Changing a minibinder against Halomonas FlhE

The target is the flagellar protein FlhE from Halomonas, or possibly one domain of it.

Target sequence: MYGRRRCRAWPLLLWLVSGMAQAAGSWVERAPSLHVGLVDREAISAPLESHGQSAAGRVIGDVRWRFQLPPGSTVAARLCHPGGCVPLSGQRGMTRALEGLAADVPLRFRFALKAGQAPLSVEGLQVIVNYR

Starting minibinder, 93 residues: QNEEELSEELWEQFDRFARRFQAAQRAARNEEDLRSAFQDIFFDIQMYLYERGVASSSSEAGEYMAAFFAFFRSRYDLTEEGREIFEQLFGSQ

Predicted structure:
Amino acid sequence: MYGRRRCRAWPLLLWLVSGMAQAAGSWVERAPSLHVGLVDREAISAPLESHGQSAAGRVIGDVRWRFQLPPGSTVAARLCHPGGCVPLSGQRGMTRALEGLAADVPLRFRFALKAGQAPLSVEGLQVIVNYR
Amino acid sequence: QNEEELSEELWEQFDRFARRFQAAQRAARNEEDLRSAFQDIFFDIQMYLYERGVASSSSEAGEYMAAFFAFFRSRYDLTEEGREIFEQLFGSQ
Repeated sequence: MYGRRRCRAWPLLLWLVSGMAQAAGSWVERAPSLHVGLVDREAISAPLESHGQSAAGRVIGDVRWRFQLPPGSTVAARLCHPGGCVPLSGQRGMTRALEGLAADVPLRFRFALKAGQAPLSVEGLQVIVNYR
Repeated sequence: QNEEELSEELWEQFDRFARRFQAAQRAARNEEDLRSAFQDIFFDIQMYLYERGVASSSSEAGEYMAAFFAFFRSRYDLTEEGREIFEQLFGSQ
């Protein structure tokens, strides 16, 4: 008998998945780092897109997001889709403000410098889109 | 009860994540730093689960997160503050 791991709870956790998981799902995406150079002009990320068919016909439940700034920095940040944008607070979070939108809609980060800030790079642009 | 190549890779990765939680406790200067570091590690675990195809939904990812928490608690010590922050963040996932 190999290992303490095999008698742990992992097989038991598998049947805690109740119901028909096909109705819900998630996709994740990263975007390249983005230089933010001007106070009055947003820098716009590459699109964050679902690449499979599993999100087609589904709707967003929530979006979890993260980006990384140089230490001590802040930025005005938004997460945008073709119909509009939601503001982002801090460097990571979860938002339900996109609930009900088509789950395969492309998303983009937008960043603007606040007054008096030097140019900066935003790194680690990531989303987790949970859909139903 | 078997068997387990993907399973062994998953548990090795879980162990690497667990060690990051412990290292964060040693490195954090205050509660806010610790919470921020823990939030980043939780995000990285979720990205790993989805990117490797271990999970395909938030329900499924939640089950693996519960398995991770059980694994972590059985093998590693957290300070009282670290455990409270960990449980708050896990419960909000």

The site lies mostly on the target's strands, where hydrophobic V28 and I128 sit among polar S26, Q126 and N130 and the arginines R30, R64, R66 and R92. The binder meets it mainly with helix 2 and the following loop. All structures and outcomes here are computed, not measured. Each variant is made from and compared with the reference, the best design so far.

Does S36D+M47Y hurt binding? In binder helix 2, S36 hydrogen-bonds to target R92, and M47 rests against target V28, R30, Q126 and I128.

Result: Yes, predicted binding suffers badly, and no reliable pose emerges. The bulkier tyrosine may not fit here, though the two changes cannot be separated.

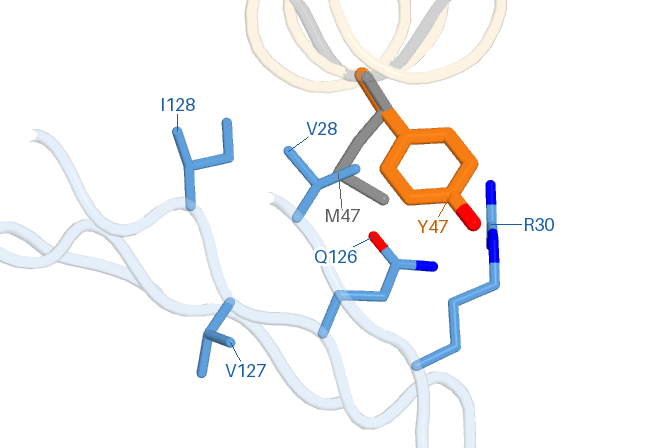
M47Y overlaid on the reference pose near target V28, R30, Q126 and I128, with the old side chain gray, the new one orange and target residues blue. Throughout, dashed lines are the polar contacts of just the one model drawn; some don't hold up in repeat predictions, and the text doesn't count them.

What is the verdict on Q39G+M47Y+S58K? Binder Q39 touches and hydrogen-bonds to target R92, and M47 covers the target's hydrophobic patch. Binder S58, in helix 3, touches target N130 and has a backbone hydrogen bond with target S26.

Result: Strongly detrimental, by prediction. The binder cannot be placed with confidence. Both failures share M47Y, making it a suspect.

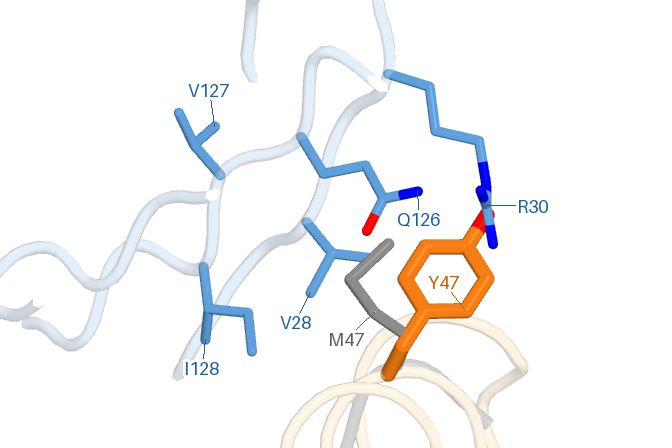
M47Y overlaid on the reference pose, with target V28, R30 and I128.

Should S36D+S58K count as a downgrade? It replaces the binder serines that contact target R92 and target S26 and N130, respectively.

Result: No, it is a large predicted upgrade and becomes the reference. Binder D36 forms a salt bridge with target R92. Binder K58 keeps the serine's contacts and pairs with target D62, despite the like charge of target R96 nearby. Either new charge pair could explain the gain.

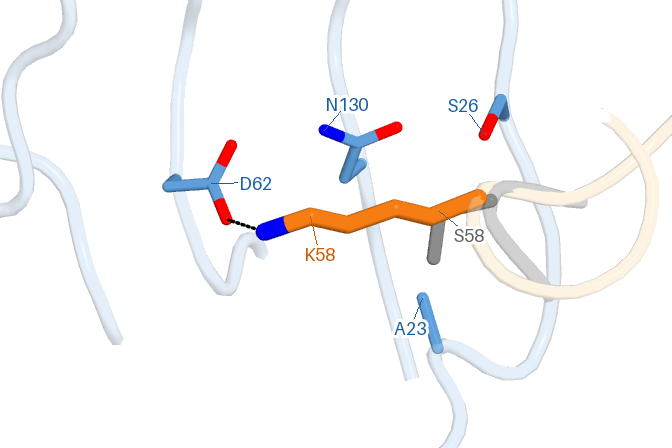
S58K beside target S26, D62 and N130.

Say we put E8D+F43L+Y64D into the binder: gain, loss or no real change? F43, in helix 2, lies against target R64, W65, R66, Q126 and I128. Binder E8 (helix 1) and Y64 (helix 3) make no lasting target contact.

Result: A large predicted loss, with no dependable pose. Leucine probably cannot cover the surface that the aromatic ring does, but the other changes may also contribute.

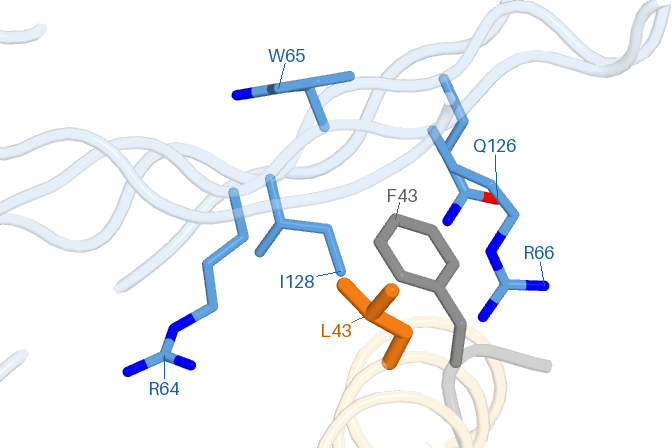
F43L among target R64, W65, R66, Q126 and I128.

Is E4K+Y64M an improvement? Neither binder E4, in the opening loop, nor binder Y64 steadily touches the target.

Result: No, it is a long step backward in the prediction, and the pose becomes uncertain. Contacts do not explain this. Both variants replacing Y64 fail, so it may support the binder's fold.

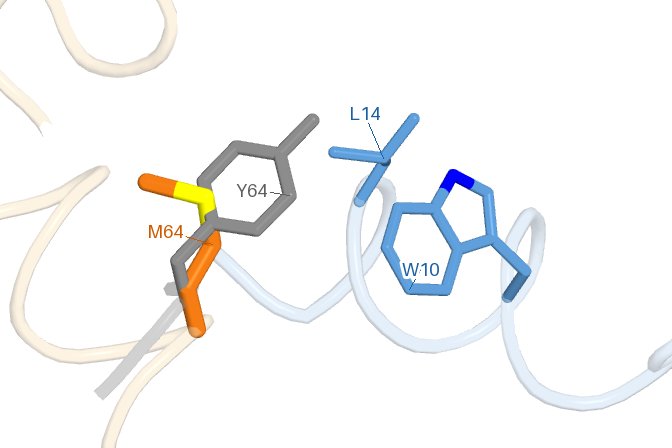
Y64M overlaid on the reference pose, with target W10 and L14.

Does D36A+Q39G hurt binding? Both helix 2 residues engage target R92, D36 through a salt bridge and Q39 through packing and a hydrogen bond.

Result: No, it is predicted to help, and both changes enter the reference. Binder A36 has a backbone hydrogen bond with target R92, while G39 only grazes that arginine and binder F43 now reaches it. Smaller side chains may let the arginine settle against the ring.

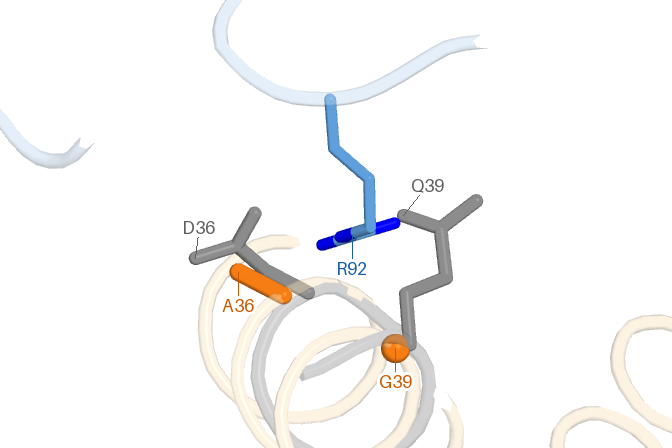
D36A+Q39G next to target R92.

What is the verdict on E4V+S57N+A61Q? Binder S57, in the loop after helix 2, touches target G25. Binder E4 and A61 (helix 3) have no steady target partner.

Result: Detrimental to predicted binding, so the reference stands. Binder N57 adds contact with target A24, while V4 and Q61 stay unengaged. These contacts leave the loss unexplained.

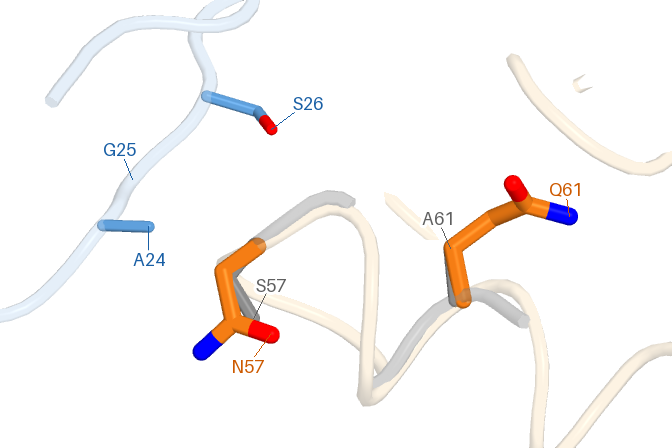
S57N+A61Q with target A24, G25 and S26.

Should A61Q+Y76G be considered a downgrade? Neither binder A61 nor Y76, in a later loop, has a lasting target contact.

Result: Yes, a severe predicted downgrade, without a trustworthy pose. Trading a large ring for flexible glycine may loosen the binder's fold, though that change is not isolated.

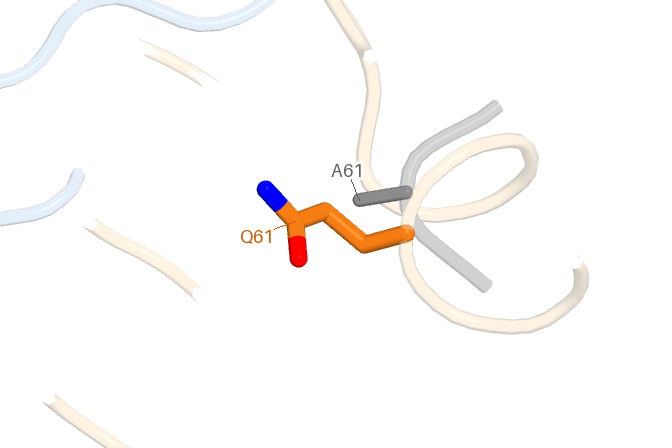
A61Q overlaid on the reference pose, with no target residue close enough to draw.

Say we introduce M47Y+E81L: gain, loss or no real change? Binder M47 lies over target V28, R30, Q126 and I128, while binder E81, in helix 4, is outside the interface.

Result: A heavy predicted loss, and the binder finds no convincing placement. Tyrosine at 47 has now failed alongside different changes, suggesting that it fits poorly in these surroundings.

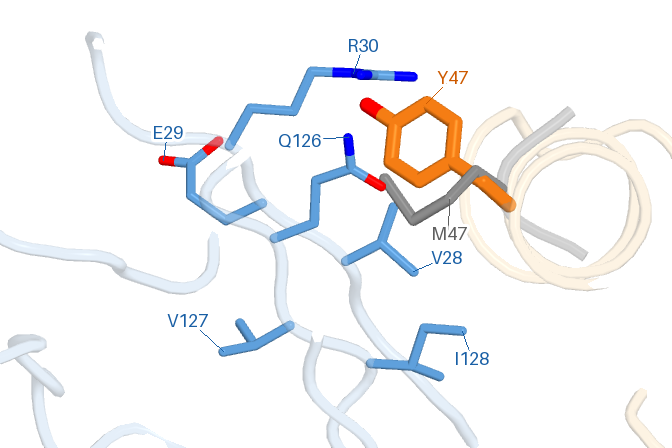
M47Y overlaid on the reference pose near target V28, E29, R30 and I128.

Is M47Y+Y50V+A61Q an improvement? Binder M47 covers the same patch. One helical turn along, Y50 lies against target S26, V28 and I128 and hydrogen-bonds to that serine. Binder A61 has no steady contact.

Result: Yes, it is a predicted improvement and the new reference. Binder Y47 keeps methionine's contacts, adds target E29 and hydrogen-bonds to target R30, including its backbone. Binder V50 touches target S26, W27 and V28, and binder Q61 hydrogen-bonds to target S26. Binder Q46 and Q93 gain hydrogen bonds to target R64, while binder S57 loses its packing against target G25.

Shrinking position 50 plausibly makes room for the ring at 47, with Q61 taking over the lost hydrogen bond. M47Y and A61Q each appear in earlier losing variants, so the benefit seems to depend on the combination.

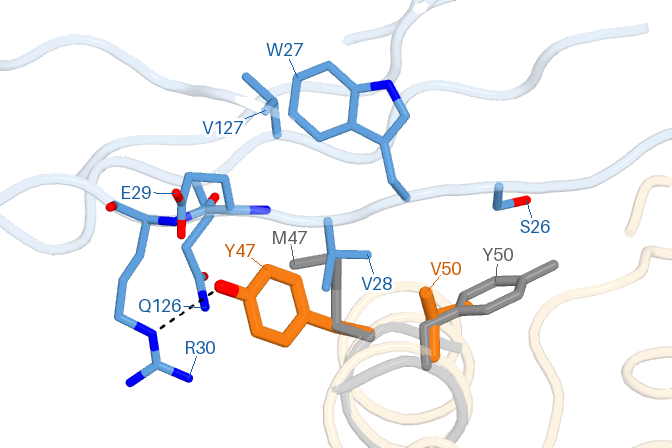
M47Y+Y50V with target S26, W27, V28 and R30, the old binder overlaid on the new pose.

Does V50E+K58P hurt binding? Binder V50 sits against target S26, W27 and V28. Binder K58 now touches target A24 and G25, bonding backbone to backbone with the alanine.

Result: Yes, predicted binding falls sharply, leaving no reliable pose. Glutamate brings charge to a partly hydrophobic contact, and proline lacks a backbone hydrogen-bond donor. Either could be responsible.

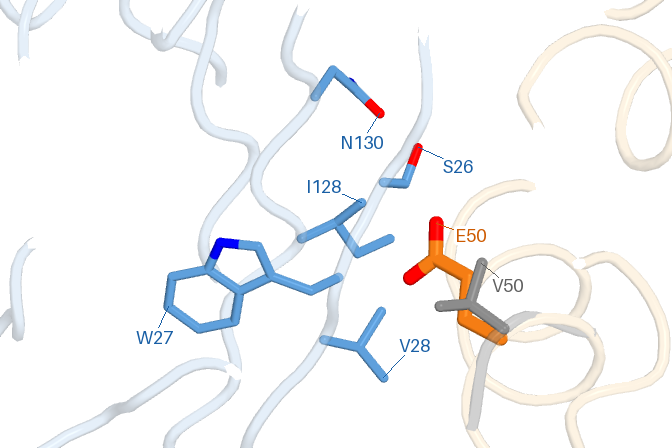
V50E overlaid on the reference pose near target S26, W27, V28 and I128.

What is the verdict on Q22E+S57N? Binder Q22, in helix 1, has no steady target contact, and S57 only brushes target A24 and G25.

Result: Neutral in the prediction, so neither is kept. Binder N57 sits closer against both residues, but hydrogen bonds are lost from binder Q46 and Q93 to target R64 and from binder Y47 to the target R30 backbone. The effects may cancel.

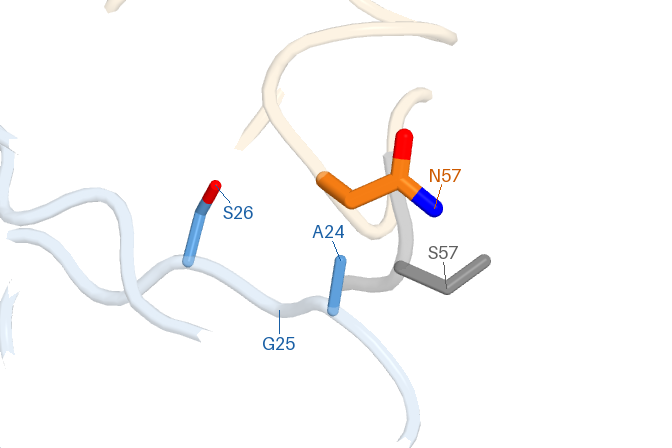
S57N beside target A24, G25 and S26.

Is E51A+S56H a downgrade? Binder E51, in helix 2, touches target V28 and forms a salt bridge with target R30. Binder S56, in the loop, pairs its backbone with that of target S26.

Result: No, it is predicted to be a lateral move, and the reference stays. Binder H56 keeps the backbone bond, which needs no particular side chain. Binder A51 hardly reaches target V28, and Y47 loses its bond to the target R30 backbone. The salt bridge appears dispensable.

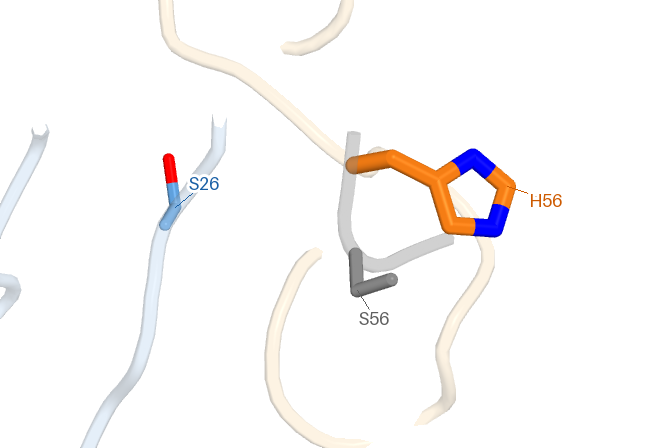
S56H beside target S26.

Say we make E3A+L6K: gain, loss or no real change? Both positions lie in the binder's opening loop, without steady target contacts.

Result: No real change is predicted, and neither is carried forward. The new residues also stay off the interface, which probably explains the tolerance.

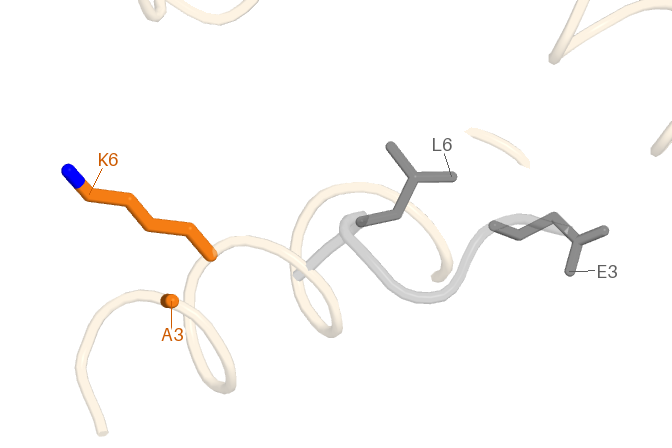
E3A+L6K, the old binder overlaid on the new pose, with no target residue close enough to draw.

Is A36D+D44E+S57N an improvement? Binder A36 by now has no steady contact, D44 in helix 2 forms a salt bridge with target R66, and binder S57 skims target A24 and G25.

Result: No, it is predicted to be on par, and the reference holds. Binder D36 regains its salt bridge with target R92, E44 keeps the one with target R66, and N57 draws closer to its neighbors. Binder Q46 loses its bond to target R64. An extra charge pair seems to bring little here.

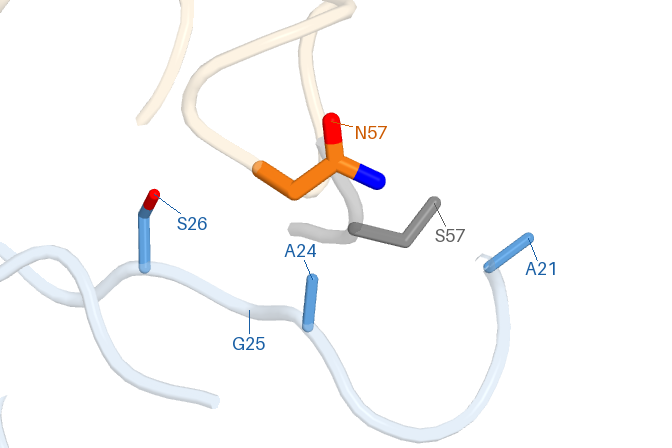
S57N with target A21, A24, G25 and S26.

Does W11F+Q46E hurt binding? Binder W11, in helix 1, has no lasting target contact. Q46, in helix 2, touches target I128 and hydrogen-bonds to target S26, R64 and N130.

Result: No, predicted binding is essentially unchanged, and the variant is not kept. The pose shifts, and binder E46 forms a salt bridge with target R64, perhaps making up for the lost contacts.

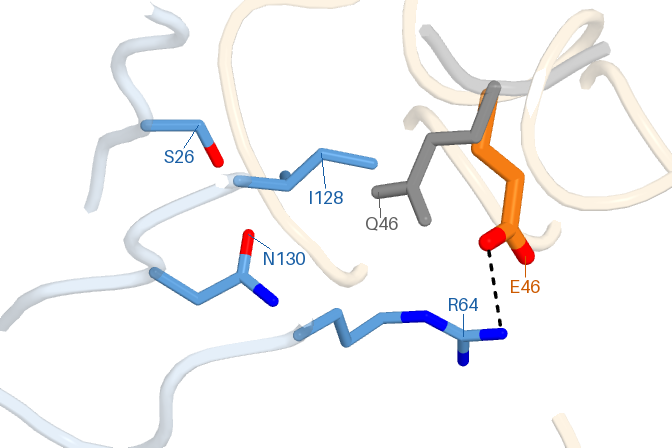
Q46E among target S26, R64, I128 and N130.

The best design overall carries S36A+Q39G+M47Y+Y50V+S58K+A61Q. It is predicted to bind far better than the start, with a confidently modelled interface.

Final sequence: QNEEELSEELWEQFDRFARRFQAAQRAARNEEDLRAAFGDIFFDIQYYLVERGVASSKSEQGEYMAAFFAFFRSRYDLTEEGREIFEQLFGSQ

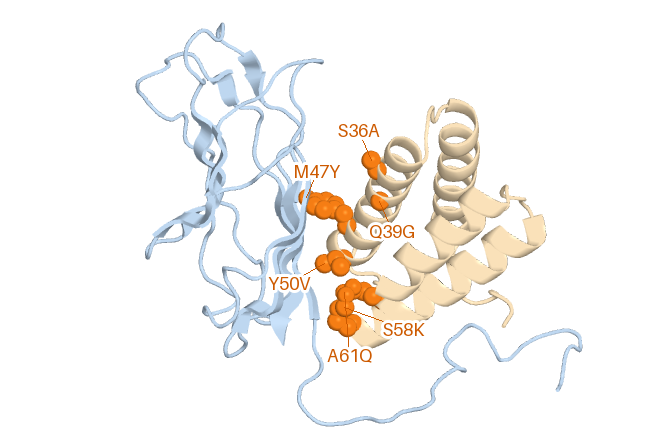
The final complex, with the target pale blue, the binder pale orange and side chains that differ from the start as orange spheres.

What does FlhE want from a binder? The predictions favor a helix with an aromatic center and acidic flanks. Binder F43 and Y47 cover the surface around target Q126 and I128, D40 pairs with target R66 and R92, and either acid at binder position 44 pairs with target R66. Tyrosine at 47 is favored only in company with the smaller, hydrophobic V50 and polar Q61. Binder position 46 accepts glutamine or glutamate facing target R64, and small residues at 36 and 39 do well together. Binder S56 and K58 hold target S26 and A24 through backbone hydrogen bonds.

The predictions disfavor tyrosines at both 47 and 50. They also caution against shrinking binder F43, placing an acid at 50 or proline at 58, and replacing binder Y64 or Y76, although each of these is seen only alongside other changes.